The target is a bacterial tRNA/rRNA methyltransferase SpoU type domain-containing protein.

Target sequence: MNKNTVVILDNIRSRENVGSIFRTSDAVGVKKIYLCGITPTPAVQFSISNFQFSKQSKKTDKIAKTALGAEKWVPWEYHKQTWRLIEQLKKEGYKIVALEKTRNAEDIFGFKSKSKVALIVGNEVNGLSPETLKRSHKIVAIPQYGQKESLNVAVAFGIATYLIVHNHY

Starting nanobody, numbered sequentially along the chain: QVQLAETGGGLVQPGGARTLSCAASESSSNIVVMGWYRQAPGKPRELVAEITNRGRITYGDSLKGRFTISRDNAANTVNLQMNNLAPEDTALYYCNAHVYRDGGITDYWGQGTQVTVSS

Co-folded model of the target and the binder:
Amino acid sequence: MNKNTVVILDNIRSRENVGSIFRTSDAVGVKKIYLCGITPTPAVQFSISNFQFSKQSKKTDKIAKTALGAEKWVPWEYHKQTWRLIEQLKKEGYKIVALEKTRNAEDIFGFKSKSKVALIVGNEVNGLSPETLKRSHKIVAIPQYGQKESLNVAVAFGIATYLIVHNHY
Amino acid sequence: QVQLAETGGGLVQPGGARTLSCAASESSSNIVVMGWYRQAPGKPRELVAEITNRGRITYGDSLKGRFTISRDNAANTVNLQMNNLAPEDTALYYCNAHVYRDGGITDYWGQGTQVTVSS
Repeated sequence: MNKNTVVILDNIRSRENVGSIFRTSDAVGVKKIYLCGITPTPAVQFSISNFQFSKQSKKTDKIAKTALGAEKWVPWEYHKQTWRLIEQLKKEGYKIVALEKTRNAEDIFGFKSKSKVALIVGNEVNGLSPETLKRSHKIVAIPQYGQKESLNVAVAFGIATYLIVHNHY
Repeated sequence: QVQLAETGGGLVQPGGARTLSCAASESSSNIVVMGWYRQAPGKPRELVAEITNRGRITYGDSLKGRFTISRDNAANTVNLQMNNLAPEDTALYYCNAHVYRDGGITDYWGQGTQVTVSS
């Protein structure tokens, strides 16, 4: 079990992508998922003394549909402001690694870290926020050789997370 | 290293408009964030607007939609369109750029360009 990697979802829009990320995170063994900003969260089931109520079930079916129960096993937290979480994780000794397509991004296949890693993935349309990028220690990218501009965020996440966990040390 | 050349400052009438421009001396797609900050007399420097190489924007809290930032990645320039200017917008406006190079992020600042809105 890998205890050295956490993941930050910075304003992911799609519930299906979030659910897929939960499933992959369970498989990889990531320590925790941080859901930030507009990123949807799994349903919170609560009980009141005379009944159970799950008003969130319809909204979170898409997360549960793709997560297949992983949202119940992988620890997660919600944070409104990604930058505050990043600063907290830095104080806990995490290297902040942004997954973002830039020309000078480090090729993820060769990326290694001695420190525990907080991997950040961003919005499906416009990527990571300015405040996230400027607070990152490293920017990594998955090499792309074809004509398409980007990978689906859940797919890119899976590739990046397995490589980071495998290449640690 | 990376030098930032600001243009477009000067004296403006209240209600007027101005465009600030900042060009980076180094042609590089490794500039991941460009933006504008301002500092009015007796006040701390504050974010006006910043934009990533993928076009994601953050505006400062006090601007209320009067300012628009845009970026030309090919020219390594960032522009700030300022509309409906008021005396409280009088400040020294600084261009800022964050560059990812050699496995790290370094930021650079311009010298600043003065915008003065006559009262």

The structures and binding effects that follow may well be realistic, but all are computed rather than measured.

## Step 1: R56K

We begin in the binder's CDR2 with R56K, and predicted affinity falls sharply. In the starting design, our first parent, R56 lies against target N126, L128 and S129 and hydrogen bonds to the backbone of G127. With lysine, the model cannot place the binder reliably. The charge is unchanged, so arginine's broad, flat end may be what suits this loop. We keep the parent.

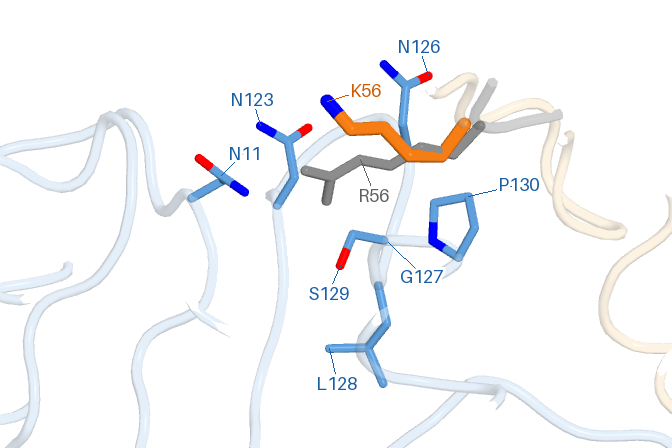
R56K beside target N126 through P130, with the old side chain gray, the new one orange and target residues blue. Here and below, any dashes link polar atoms that lie close in one sampled model; some don't hold up in repeat predictions, and the text doesn't count them.

## Step 2: T52L

Next comes T52L, also in CDR2, which the calculation strongly disfavors. The threonine rests against P130 and L133 on a target helix, whereas the leucine variant finds no convincing way to dock. A nonpolar patch might seem to invite leucine, but there is probably too little room for it. Threonine stays.

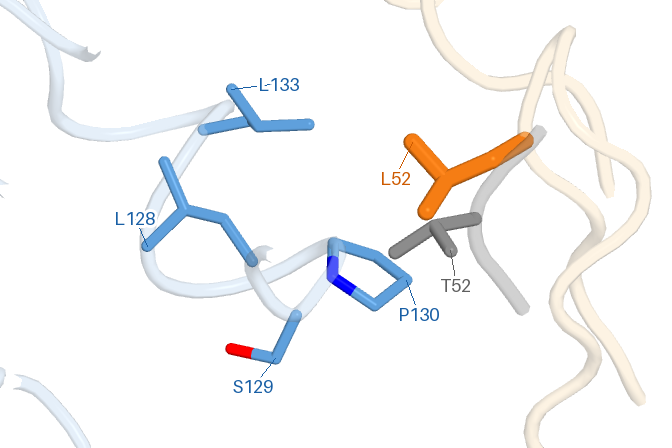
T52L next to target L128, S129, P130 and L133.

## Step 3: S29A+T58N

Now we pair edits in CDR1 and CDR2, S29A+T58N, and the result is more likely to bind, by the model. Alanine gives up serine's hydrogen bond to target R103 and has no lasting contact of its own. However, neighboring binder N30 gains hydrogen bonds to target T102 and the R103 backbone. N58 preserves threonine's hydrogen bond to target E131.

CDR1 may be settling into a better fit, but we cannot credit either edit alone. Both go into the new parent.

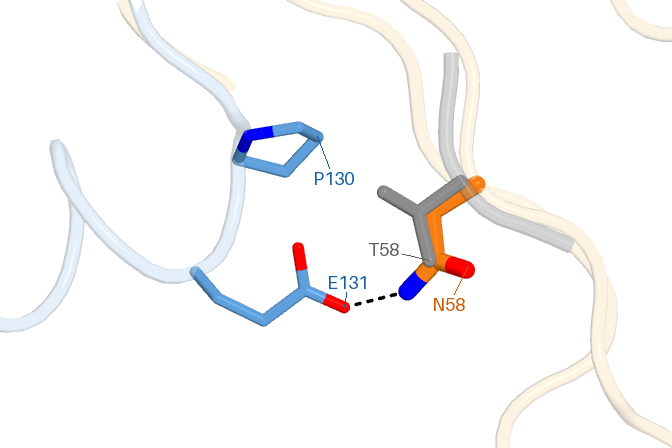
T58N alongside target P130 and E131.

## Step 4: E50D

With E50D in CDR2, predicted affinity is about unchanged. Either acid touches target P130, forms a salt bridge with K134 and sits near the like charge of E131. The shorter side chain apparently does the same job, and the parent keeps E50.

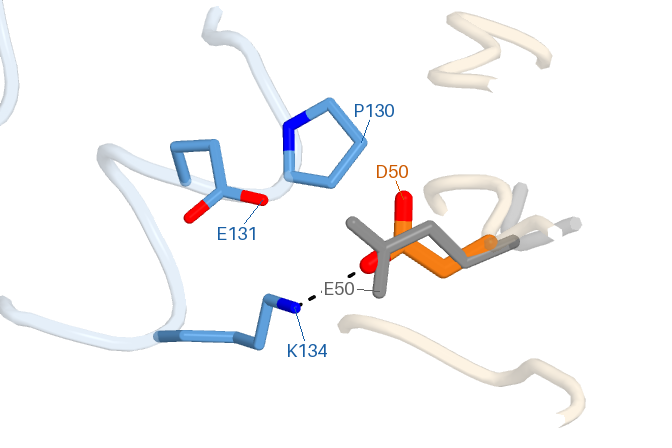
E50D with target P130, E131 and K134.

## Step 5: R56Y

We return to position 56 with R56Y, and predicted affinity rises. Arginine's hydrogen bond to the target G127 backbone goes, but tyrosine makes one to N11 and spreads across N126, L128, S129 and P130. Elsewhere, binder I105 loses touch with target S136.

Set beside the lysine result, this suggests that the loop prefers a flat group capable of hydrogen bonding, with no need for positive charge. Y56 joins the parent.

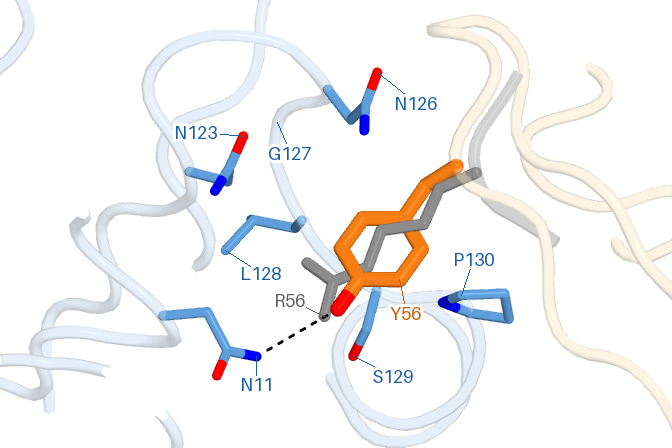
R56Y among target N11, N123 and N126 through P130.

## Step 6: R54E

R54E reverses a charge in CDR2 and is far inferior by the score. The parent's R54 forms a salt bridge with target E100, hydrogen bonds to the V125 backbone and leans on N126. The variant yields no dependable complex. A glutamate would presumably repel E100, and it cannot donate that hydrogen bond. We retain arginine.

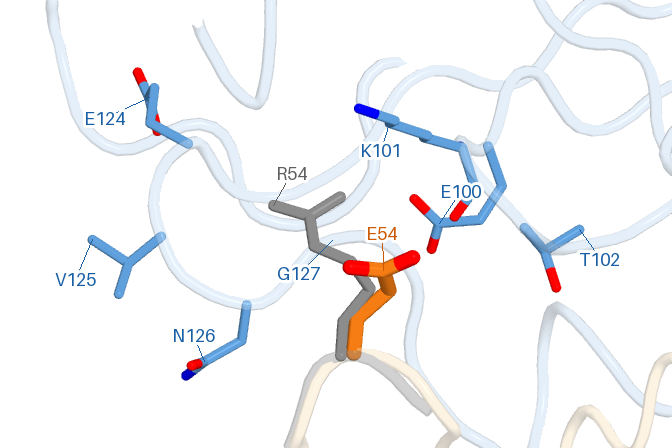
R54E overlaid on the parent's pose, near target E100, V125 and N126.

## Step 7: T52D

T52D puts an acid at position 52, and the design is much less likely to bind, by the model. Aspartate still meets target P130 but loses threonine's contact with L133. Its binder neighbors are affected too: R54 trades contact with target N126 for a hydrogen bond to the L128 backbone, and Y56 leaves L128. A charge is probably costly against this snug, nonpolar patch, and the edit is dropped.

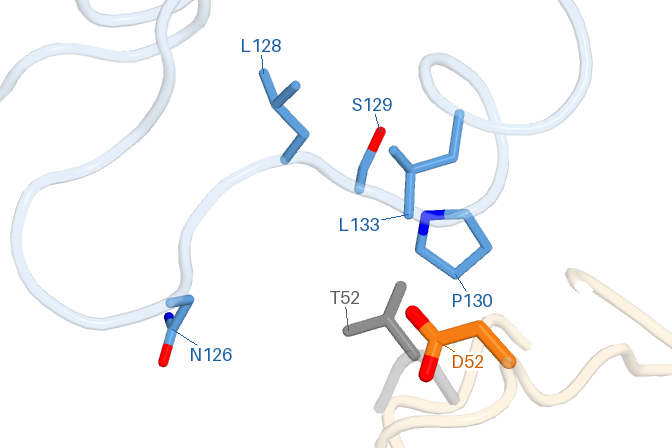
T52D near target N126, L128, P130 and L133.

## Step 8: S27R

Over in CDR1, S27R comes out about level by the score. Both residues hydrogen bond to target R103 through their own backbone, which may explain why the side chain matters little. Binder V32 and I105 pick up contacts with target L133 and S136, respectively, without evident benefit. The parent stands.

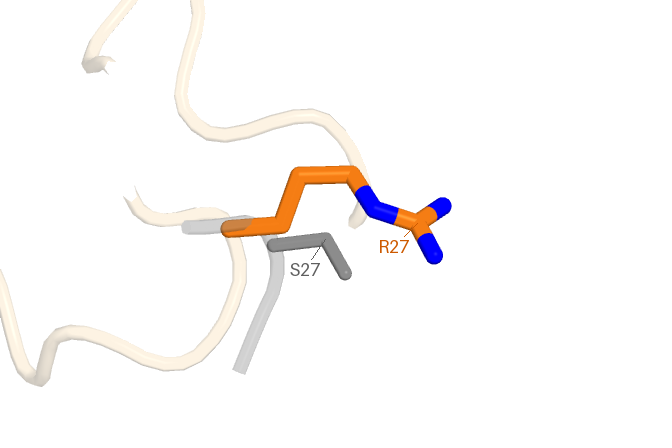
S27R, with no target residue close enough to be drawn.

## Step 9: N53Y

Back in CDR2, N53Y is favored by the calculation. Asparagine hydrogen bonds to the backbone of target K101, while tyrosine instead lies along K101, T102 and R103. Binder R54 also gains contact with target G127, and binder Y100 gains a hydrogen bond to target E106.

Lysine and arginine have long hydrocarbon stems that a ring can rest on, and the wider contact plausibly outweighs the lost bond. We carry Y53 forward.

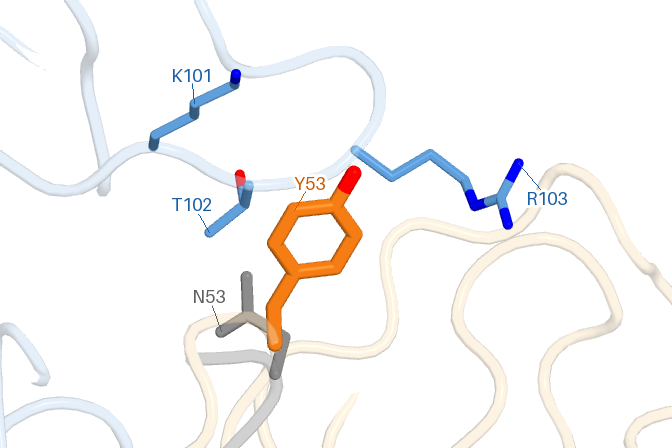
N53Y beside target K101, T102 and R103.

## Step 10: T52W+Y53S

Adjacent residues change together in T52W+Y53S, and predicted affinity falls steeply. In the parent, T52 meets target P130 and L133, and Y53 covers K101 through R103. The variant has no trustworthy placement. Tryptophan may crowd the helix while serine gives up the ring's surface, but this step cannot separate the effects. Neither edit is kept.

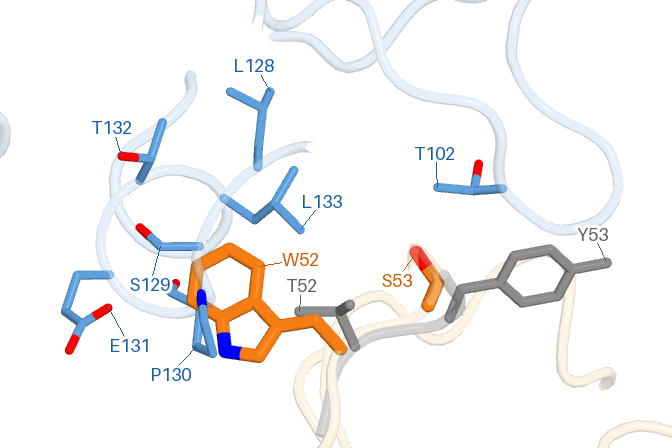
T52W+Y53S superimposed on the parent's pose, with target T102 and L128 through L133.

## Step 11: G103E

Turning to CDR3, we try G103E, and the calculation is essentially indifferent. The binder's glycine only grazes target H137 and K138. You might expect glutamate to pair with that lysine, but it forms no persistent contact with the target. Binder V33 also slips off target L133. We stay with glycine.

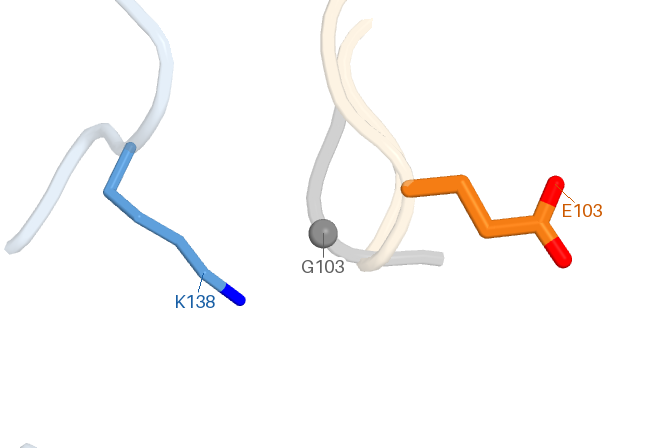
G103E with target K138.

## Step 12: S28G+R54N

The combination S28G+R54N, spanning CDR1 and CDR2, is heavily disfavored by the calculation. S28 merely brushes target R103 and N104, whereas R54 sits against E100, N126 and G127 and bonds to the V125 backbone. After the edits, the model cannot settle on a complex.

Losing arginine's reach and charge is the likelier cause, given R54E, although glycine could also loosen CDR1. Both edits are discarded.

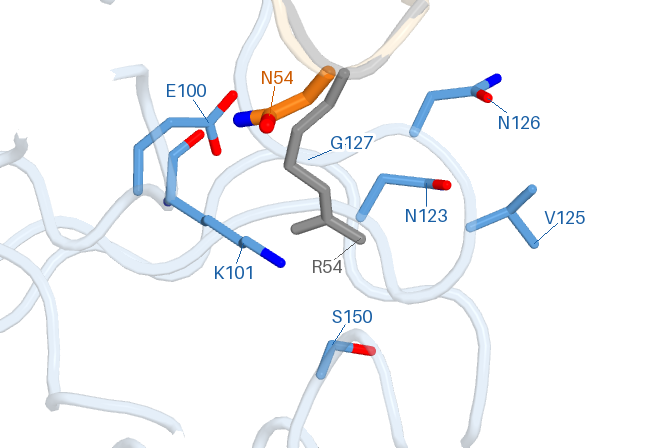
R54N laid onto the parent's pose, among target E100, V125, N126 and G127.

## Step 13: V33Y

V33Y enlarges a CDR1 side chain and is inferior by the score. Valine nestles against target P130, L133 and K134, while tyrosine touches only P130. Binder E50 loses its salt bridge to target K134, and binder T52 and N58 lose contact with L133 and P130, respectively.

New hydrogen bonds appear at target N104 and E124, but they seem not to compensate for a ring that disturbs the fit around the helix. Valine remains.

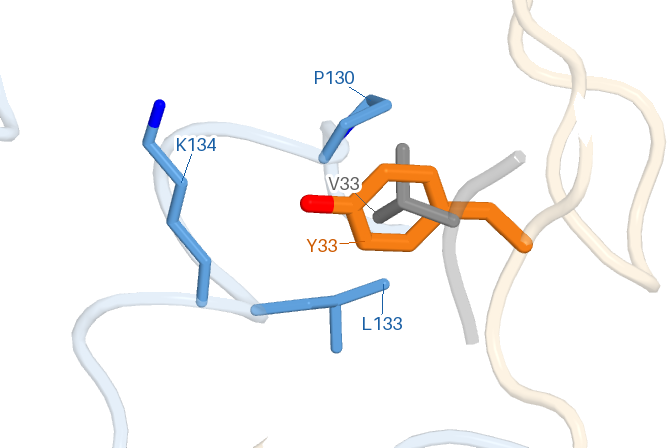
V33Y facing target P130, L133 and K134.

## Step 14: S28D

With S28D in CDR1, the design is about as likely to bind as the parent, by the model. Serine's glancing contact with target R103 and N104 gives way to a hydrogen bond between aspartate's backbone and N104. No salt bridge to R103 appears, so the charge seems to add little. We keep serine.

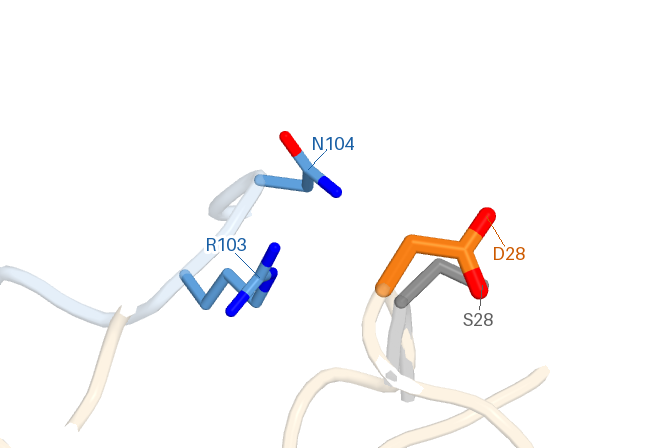
S28D near target R103 and N104.

## Step 15: Y56H

Y56H exchanges one CDR2 ring for another, and predicted affinity holds roughly steady. Histidine covers the same target residues as tyrosine: N126, L128, S129 and P130. It adds hydrogen bonds to N126 and the backbone of G127 through S129, and the contacts do not explain why these bring no gain. The result does fit a preference for flat side chains here. Tyrosine stays.

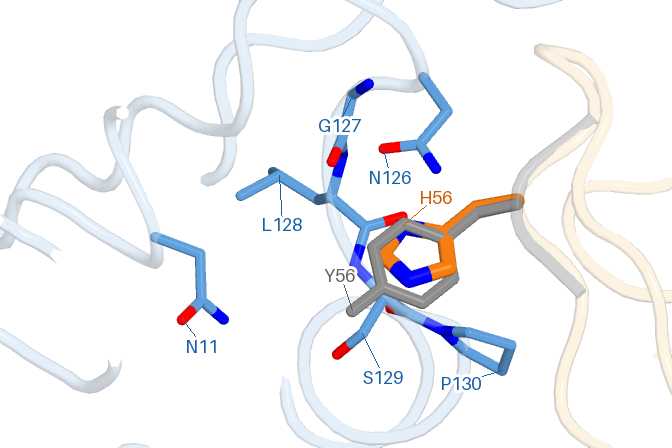
Y56H with target N11 and N126 through P130.

## What this target wants

The best design carries S29A+N53Y+R56Y+T58N. Its predicted affinity is far above that of the start, and its interface is modelled with confidence.

Final sequence: QVQLAETGGGLVQPGGARTLSCAASESSANIVVMGWYRQAPGKPRELVAEITYRGYINYGDSLKGRFTISRDNAANTVNLQMNNLAPEDTALYYCNAHVYRDGGITDYWGQGTQVTVSS

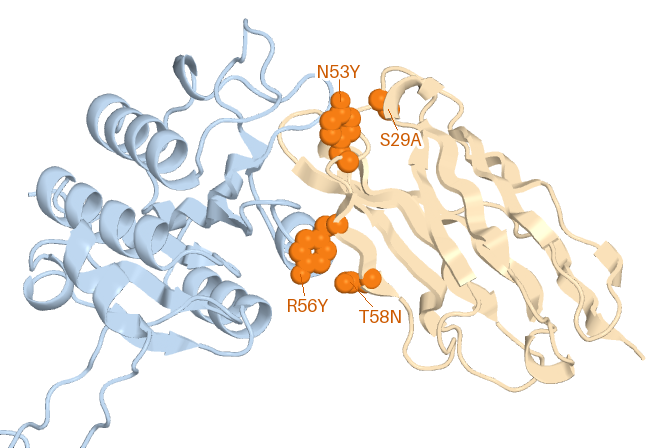
The whole final complex, with the target pale blue, the binder pale orange and side chains that differ from the start as orange spheres.

At the target helix around P130 and L133, the predictions favor compact, uncharged binder residues, V33 and T52. Polar partners surround them: binder E50 and framework Y37 engage target K134, and binder N58 bonds to target E131. Aspartate serves about equally at position 50.

On the target's loops, the predictions favor larger side chains: tyrosine at binder position 53 along K101 through R103, arginine at 54 near E100 and V125, and tyrosine or histidine at 56 across N126 through P130. Binder N30, H98, Y100 and I105 extend the modelled interface, though no edit tests them.

What to avoid, by these calculations, is bulk at binder position 33, bulk or an acid at 52, an acid and probably a short side chain at 54, and lysine at 56. The charges tried at peripheral binder positions 27, 28 and 103 bring no predicted gain.